# Substitutions in a nanobody designed against ribosomal protein bS6

The target was small ribosomal subunit protein bS6 from Synergistota.

Target sequence: MRPYEMLVLMSAELEDHKEEIEKIEEVLTGLEGEIVKTDAWGRKRLAYPIDKKTEGFYALFTFKLSPDQLGELNRVLGLRPNVYRQMVIRLDEK

Starting nanobody, numbered sequentially along the chain: QVQLVESGGGLVQAGGSLRLSCAASGSISSNYAAGWYRQAPGKQRELVAAIDSDDWIAYADSVKGRFTLSRDNAKNTVYLQMNSLKPEDTAVYYCNVWDDDAYWGQGTQVTVSS

Structure prediction before any mutation:
């Protein structure tokens, strides 16, 4: 298990961002990840458009996961229609 | 292997500006991602800003509107322009680069006096 942070940009138009956050947490635990914390950063204007979106809702997930599950994590989150981007940040020093 | 060299830290008065640089050397993926973390005394390391391989940039709420992250892919260098600095920004700032592995710089001290 190695430490990661994941920054997720989701649709600013969701009725309940907490529900989407909970679904993402379920993805992490379903991959046998350990959630350390989740920080909702809220709605933000993007510095540059991403796929023509100018606003989004950001959440930062701090978690531990096996490195061999990162591909599946990215794949599963990429299938969610309300997740526009995710960025997984590797925290370990070599 | 990748080596990171940070520069640009120092002592500055509140309201001032600094520009941090993180130069990467070695073999780096053409789609590498990079970020800045900071750690103040007695606090946990926290994400400040990050940029991914598709040029998506995100900022921590505490620095939004004051800090600007940029990347020069020709020079393998990531910059953090820090404006309107506050005493609360005082910390050691670390550059982080990742692709298959994660790499960290040695850190550069930023001290903002009131």
């Amino acid at each position: 298990m190695r430490p990661y942070e994941m920054l997720v940009l989701m649709s600013a138009e969701l009725e309940d961002h907490k529900e989407e956050i909970e679904k993402i947490e379920e993805v992490l635990t379903g991959l046998e990840g350990e959630i350390v914390k989740t920080d909702a950063w809220g709605r933000k204007r993007l510095a540059y458009p991403i796929d023509k979106k100018t606003e989004g809702f950001y959440a930062l997930f701090t978690f531990k996961l096996s490195p061999d599950q990162l591909g599946e994590l990215n794949r599963v989150l990429g299938l969610r229609p309300n997740v526009y981007r995710q960025m997984v940040i590797r925290l370990d020093e070599k | 292997q990748v080596q990171l060299v940070e520069s640009g830290g120092g002592l500055v008065q509140a309201g001032g500006s600094l520009r941090l640089s993180c130069a990467a050397s070695g073999s780096i993926s053409s789609n590498y991602a990079a970020g800045w973390y900071r750690q103040a005394p007695g606090k946990q390391r926290e994400l400040v800003a990050a940029i991914d391989s598709d040029d998506w940039i995100a900022y921590a709420d505490s620095v939004k509107g004051r800090f600007t992250l940029s990347r020069d892919n020709a020079k393998n260098t990531v910059y953090l322009q820090m404006n309107s600095l506050k005493p609360e920004d005082t910390a050691v700032y670390y550059c982080n680069v990742w692709d298959d592995d994660a790499y960290w710089g040695q850190g550069t001290q930023v001290t903002v006096s009131s």

All structures and binding effects described here were computed, not measured, and however plausible they remain predictions.

Round 1. The starting nanobody, as the first template, received I51V, W56E and A102Q. In CDR2, I51 had grazed target M87, while W56 had packed against target L7, L9, Y58, R85, Q86 and M87. In CDR3, A102 had touched target R90. The variant ranked far worse and could not be placed reliably on the target. Putting a carboxylate on a largely hydrophobic patch was the likeliest cause, although the substitutions were not separated.

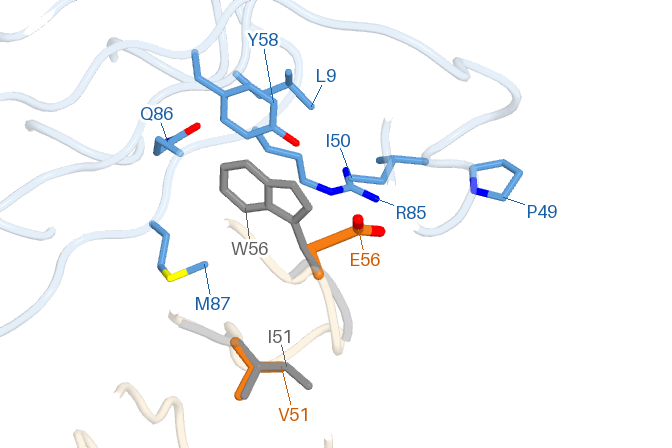
W56E and I51V, overlaid on the template's pose near target L9, Y58, R85 and M87, with old side chains gray, new ones orange and target residues blue. Throughout, dashed lines are the polar contacts of just the one model drawn; some don't hold up in repeat predictions, and the text doesn't count them.

Round 2. A33T altered a CDR1 alanine that had made no steady contact with the target. The substitution was predicted to destabilize the complex. T33 reached target M87, but nanobody W98 lost that residue and exchanged its hydrogen bond to the target V88 backbone for simple packing. The branched threonine may have crowded the tryptophan.

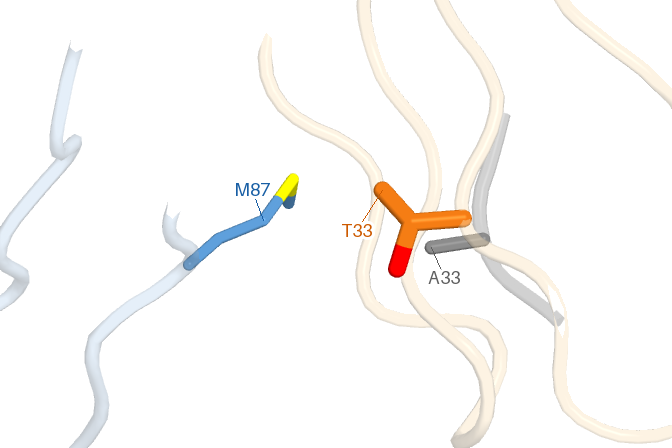
A33T beside target M87.

Round 3. D52T, A58L and D101N were combined. In CDR2, D52 had rested against target M87 and A58 against target L7, while D101 in CDR3 had formed a salt bridge with target K94. This design ranked far worse. No dependable binding geometry emerged, so the cause remained uncertain, though leucine may have been too large for position 58.

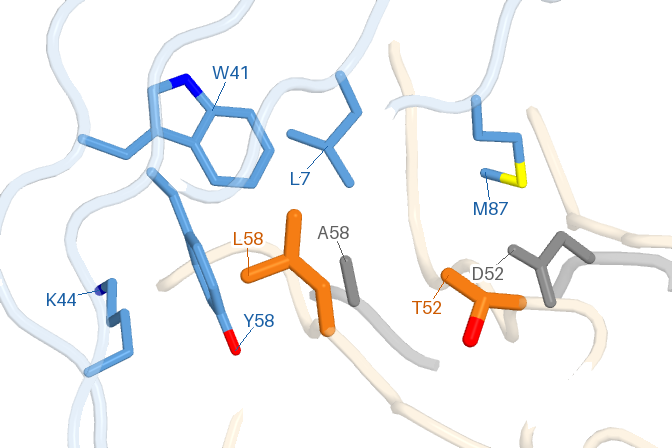
A58L and D52T with target L7, W41, Y58 and M87.

Round 4. W98T and D101S were made in CDR3. W98 had lain across target M87, I89 and R90 and hydrogen-bonded to the V88 backbone, and D101 had paired with target K94. Together the substitutions were predicted to stabilize the complex greatly, and the variant became the template. T98 kept the I89 and R90 packing and bonded to the R90 backbone, whereas S101 only brushed R90. Nanobody A33 now reached target M87 and L47 reached target L60, although D100 lost its backbone hydrogen bond to target R90. A smaller residue at 98 plausibly let the nanobody settle closer to the target's sheet, but neither substitution was tested alone.

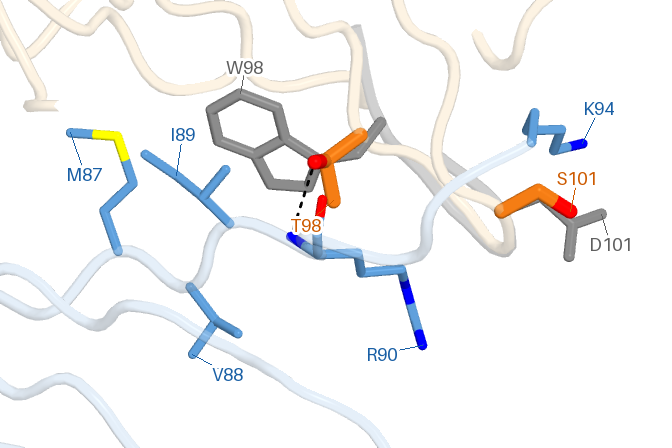
W98T and D101S with target M87, V88, I89, R90 and K94.

Round 5. N96L replaced a CDR3 asparagine that had hydrogen-bonded to the backbone of target R90. The result ranked far worse than the template, and its position on the target was uncertain. Leucine is close to asparagine in size but has no polar side-chain group, which suggested that the amide's bond to the target strand was important.

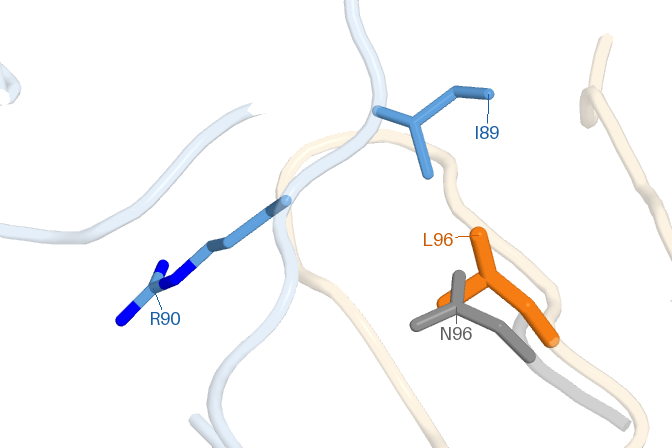
N96L near target I89 and R90.

Round 6. D52Q, N96Q and Y103T were introduced together. D52 had contacted target M87, N96 had bonded to the target R90 backbone, and Y103 in CDR3 had lacked a consistent partner. Strong destabilization of the complex was predicted. Q52 bonded to the target Q86 backbone and T103 met target K94, but Q96 packed against target I89 without the bond to R90. Nanobody L47, W56 and A58 all lost some packing. Glutamine's extra methylene may have carried the amide at 96 past its partner, though the other substitutions could also have contributed.

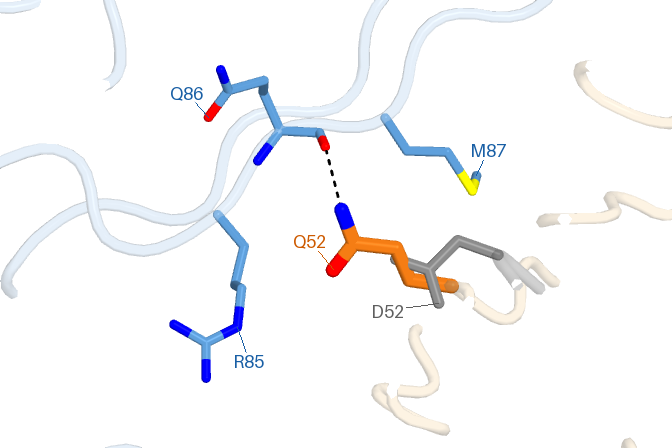
D52Q with target R85, Q86 and M87.

Round 7. W56F was paired with D99Y. W56 had covered the patch around target L7, L9, Y58 and M87, and D99 in CDR3 had bonded through its backbone to target R90. The pair ranked far worse. F56 packed only against target Y48 and R85, Y99 scarcely reached R90, and nanobody A33 and A50 lost target M87. Nanobody D52 and D54 gained salt bridges to target R85, which apparently could not repay the lost packing and hydrogen bond.

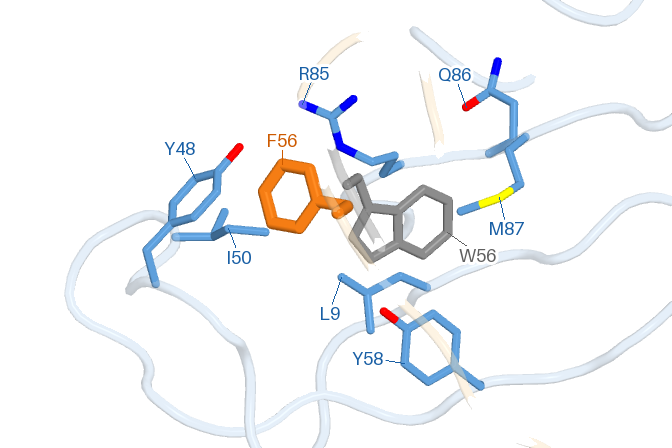
W56F among target L9, Y48, Y58, R85 and M87.

Round 8. T98D exchanged the threonine that had packed against target I89 and R90 and bonded to the R90 backbone. It was predicted to destabilize the complex severely. D98 formed a salt bridge with R90 in place of those contacts, and nanobody A33 lost target M87. A carboxylate is costly to remove from water, and beside the target's I89 that cost probably outweighed the charge pairing.

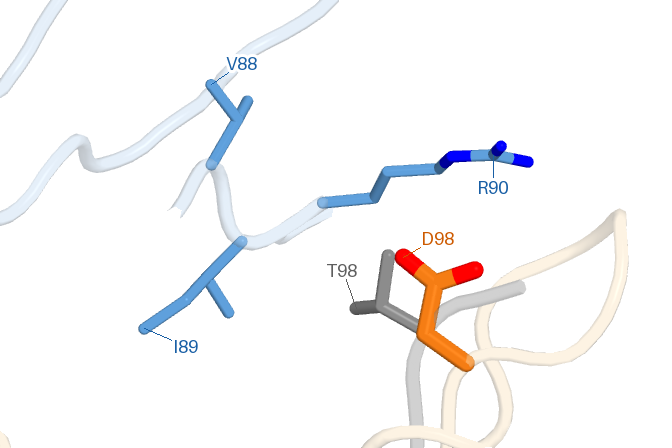
T98D with target V88, I89 and R90.

Round 9. T98S removed a methyl group from the same threonine, which lay against target I89 and R90. The ranking was essentially unchanged, and the template kept T98. S98 lost the I89 contact but retained both the packing against R90 and the bond to its backbone. The hydroxyl therefore seemed to matter more than the methyl.

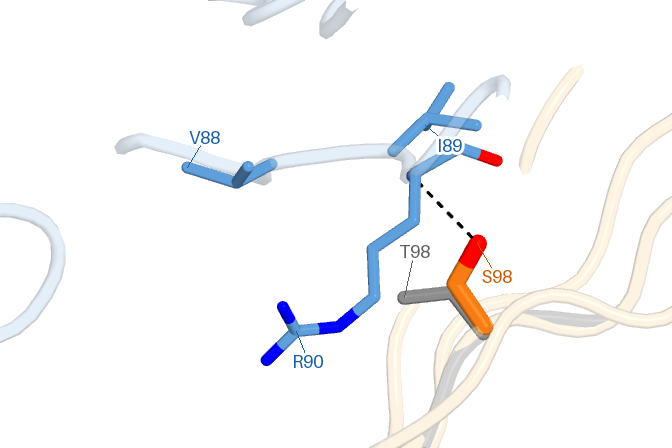
T98S with target V88, I89 and R90.

Round 10. D52L and N96F put hydrophobic side chains where D52 had touched target M87 and N96 had bonded to the target R90 backbone. The design ranked far worse. L52 lay against target R85 and M87, and F96 against target M87 and I89, but the hydrogen bond was gone. Nanobody W56 also lost target Q86 and M87, and L47 lost target I89. The added nonpolar contacts appeared to displace existing ones.

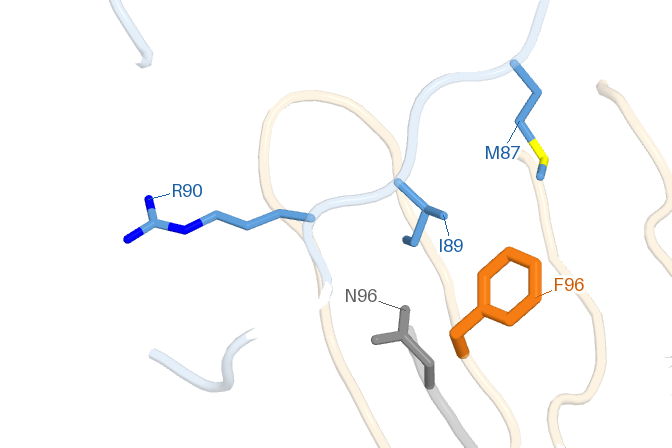
N96F near target M87, I89 and R90.

Round 11. This round combined D52N, Y59W and T98I. D52 had sat against target M87, Y59 in CDR2 had skimmed target W41 and K44, and T98 had engaged target I89 and R90. The variant ranked far worse, and no trustworthy model of the complex was obtained. Loss of the hydroxyl at 98 would fit rounds 8 and 9, but its effect could not be distinguished from those of the other substitutions.

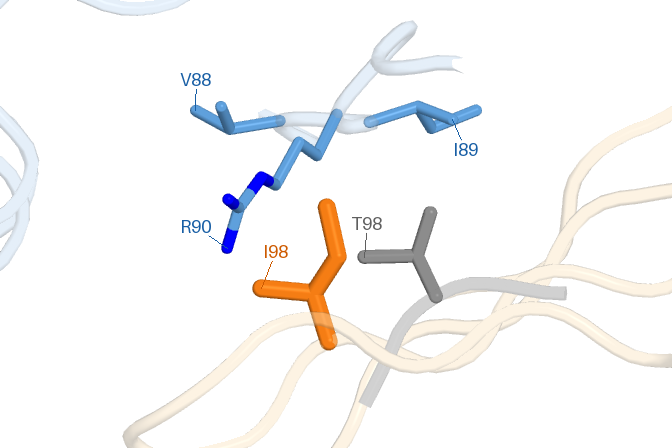
T98I with target V88, I89 and R90.

Round 12. N96Y alone replaced the asparagine bonded to the target R90 backbone. The prediction was a large destabilization of the complex. Y96 packed against target I89 and did not make the bond. Although nanobody W104 acquired a hydrogen bond to that backbone, A33, L47 and A58 lost target M87, L60 and L7, respectively. The ring probably held its hydroxyl too far out and disturbed the surrounding fit.

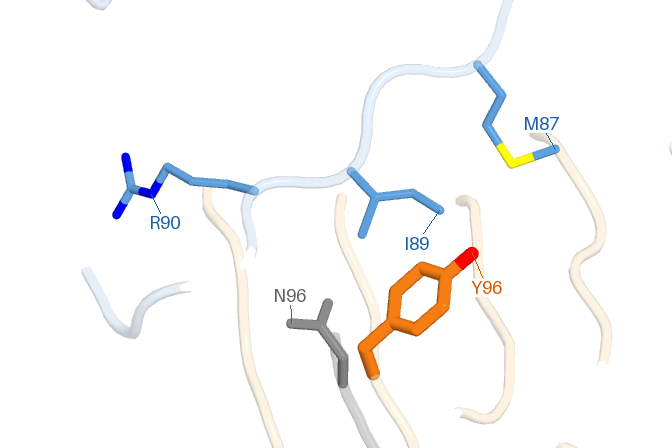
N96Y near target M87, I89 and R90.

Round 13. W56F was made by itself, at the tryptophan that had spanned target L7, L9, Y58 and R85 through M87. It ranked worse, though less severely than it had with D99Y. On the target, F56 kept L9 and R85 and gained L46, Y48 and I50, but left L7, Y58, Q86 and M87. The salt bridges from nanobody D52 and D54 to target R85 reappeared. The smaller ring seemed unable to cover the strands as the indole had.

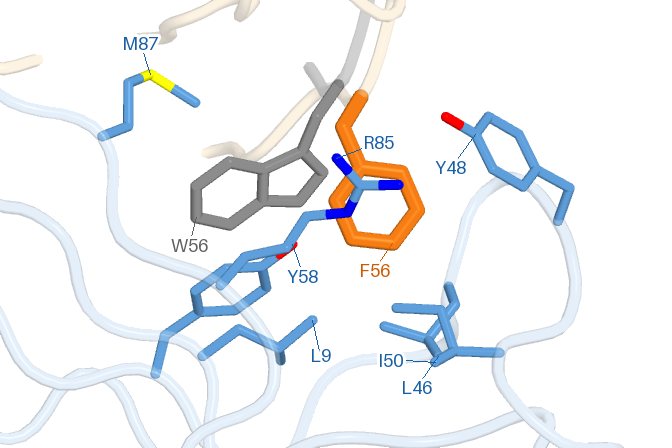
W56F among target L9, L46, Y48, I50, Y58 and R85.

Round 14. A58I was combined with D100Q. A58 had packed against target L7 and Y58, while D100 in CDR3 had only lightly touched target R90. The combination was predicted to destabilize the complex strongly. I58 added a contact with target W41, and Q100 remained marginal. In the framework, L47 lost target L60 and I89, and A60 lost target W41. The isoleucine may have acted as a wedge, lifting neighboring residues off the sheet.

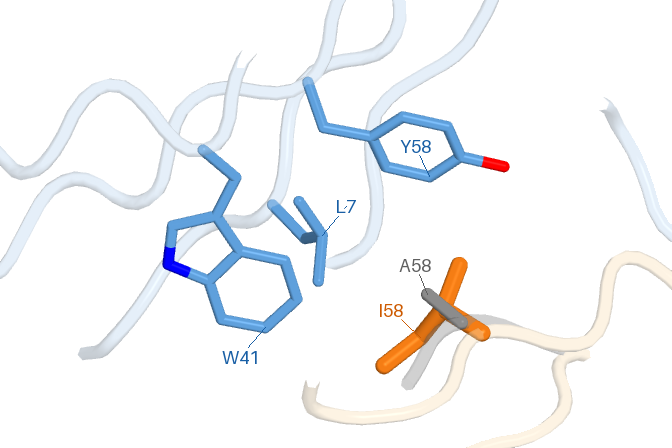
A58I with target L7, W41 and Y58.

Round 15. A50K and A58L enlarged two CDR2 alanines, which had faced target M87 and target L7 and Y58, respectively. This variant ranked far worse and yielded no reliable arrangement of the two proteins. Both sites probably had little spare room, and lysine also brought a charge to a nonpolar surface, but either substitution could have been responsible.

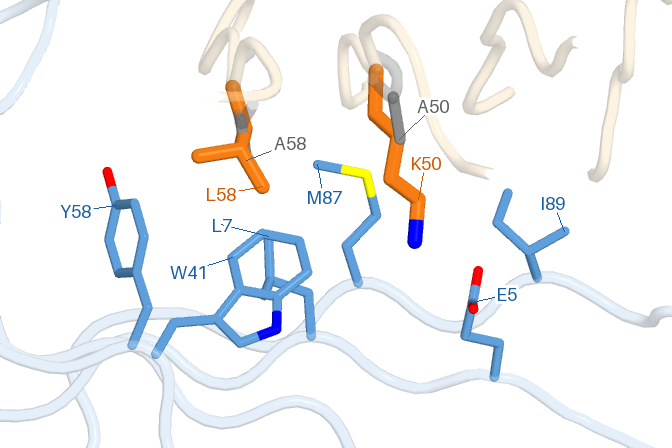
A58L and A50K with target L7, W41, Y58, M87 and I89.

Round 16. A102G removed the methyl group of a CDR3 alanine that had contacted target R90 and D92. The substitution was predicted to stabilize the complex and was carried into the template. G102 made only glancing contact with R90, while nanobody D100 recovered its backbone hydrogen bond to that residue. Glycine's small size or backbone freedom may have allowed the loop to adopt a better bonding geometry.

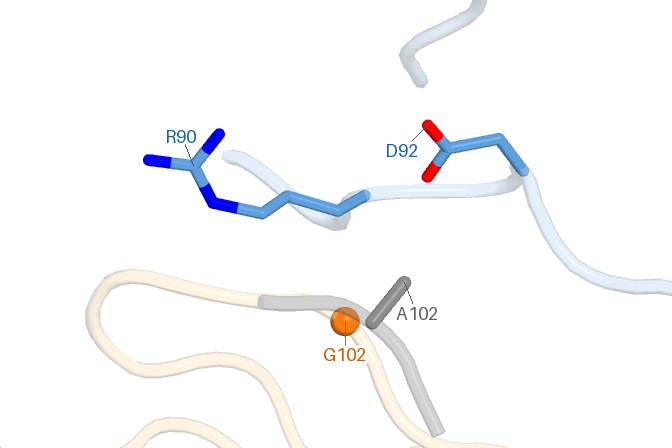
A102G beside target R90 and D92.

Round 17. A33T, D55L and A58G were introduced together. A33 had packed against target M87, D55 in CDR2 had grazed target Y48, and A58 had contacted target L7 and Y58. The variant ranked better and became the template. T33 kept the M87 contact, while L55 and G58 touched the target only lightly. New hydrogen bonds ran from the backbones of nanobody D54 and W56 to target Y48, and from that of I57 to target Y58. Glycine may have let CDR2 approach more closely, although no substitution could be credited individually. A33T, unfavorable in round 2, was perhaps tolerated because the bulky W98 was gone.

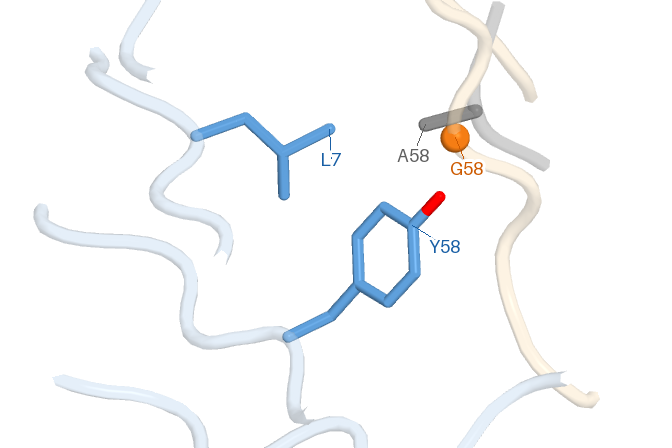
A58G with target L7 and Y58.

The best design overall was that of round 17, which carried A33T, D55L, A58G, W98T, D101S and A102G. It ranked far better than the starting nanobody, and its interface was predicted with confidence.

Final sequence: QVQLVESGGGLVQAGGSLRLSCAASGSISSNYTAGWYRQAPGKQRELVAAIDSDLWIGYADSVKGRFTLSRDNAKNTVYLQMNSLKPEDTAVYYCNVTDDSGYWGQGTQVTVSS

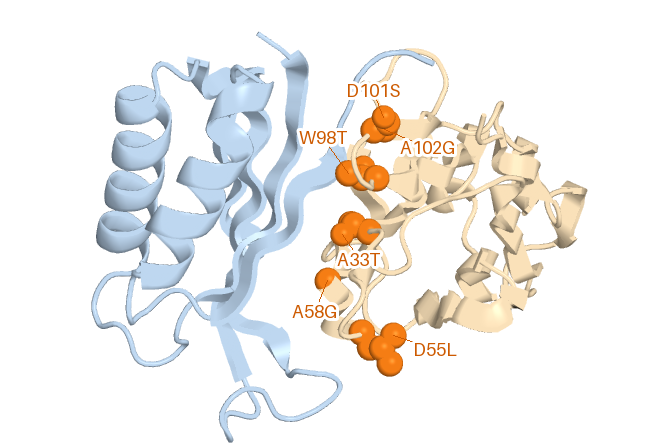
The whole final complex, with the target pale blue, the nanobody pale orange and side chains that differ from the start shown as orange spheres.

Taken together, the predictions favored a nanobody that lay close against the target's hydrophobic sheet and made hydrogen bonds along the strand bearing R90. Tryptophan was preferred at nanobody position 56, where it covered target L7, L9, Y58 and M87. The target R90 backbone was best served by short, neutral, polar side chains: asparagine at 96 and threonine or serine at 98. Glycine was favored at 102, and the best design had small residues at 50 and 58, although those two sites were varied only in combinations. The same caution applied to D52, whose replacements all occurred in poorly ranked designs.

Framework residues completed the modelled interface, with Y37 bonded to target E5, L47 against target W41, L60 and I89, D61 paired with target K44, and W104 bonded to the backbone of target L91 and D92. None of these was varied, so their preferences remained untested.

The predictions disfavored longer or hydrophobic residues at nanobody position 96, a carboxylate at 98, a smaller ring at 56 and, less certainly, added bulk at 50, 58 or 98. New salt bridges to target R85 or R90 did not rescue designs that had lost close packing or hydrogen bonds to the target backbone.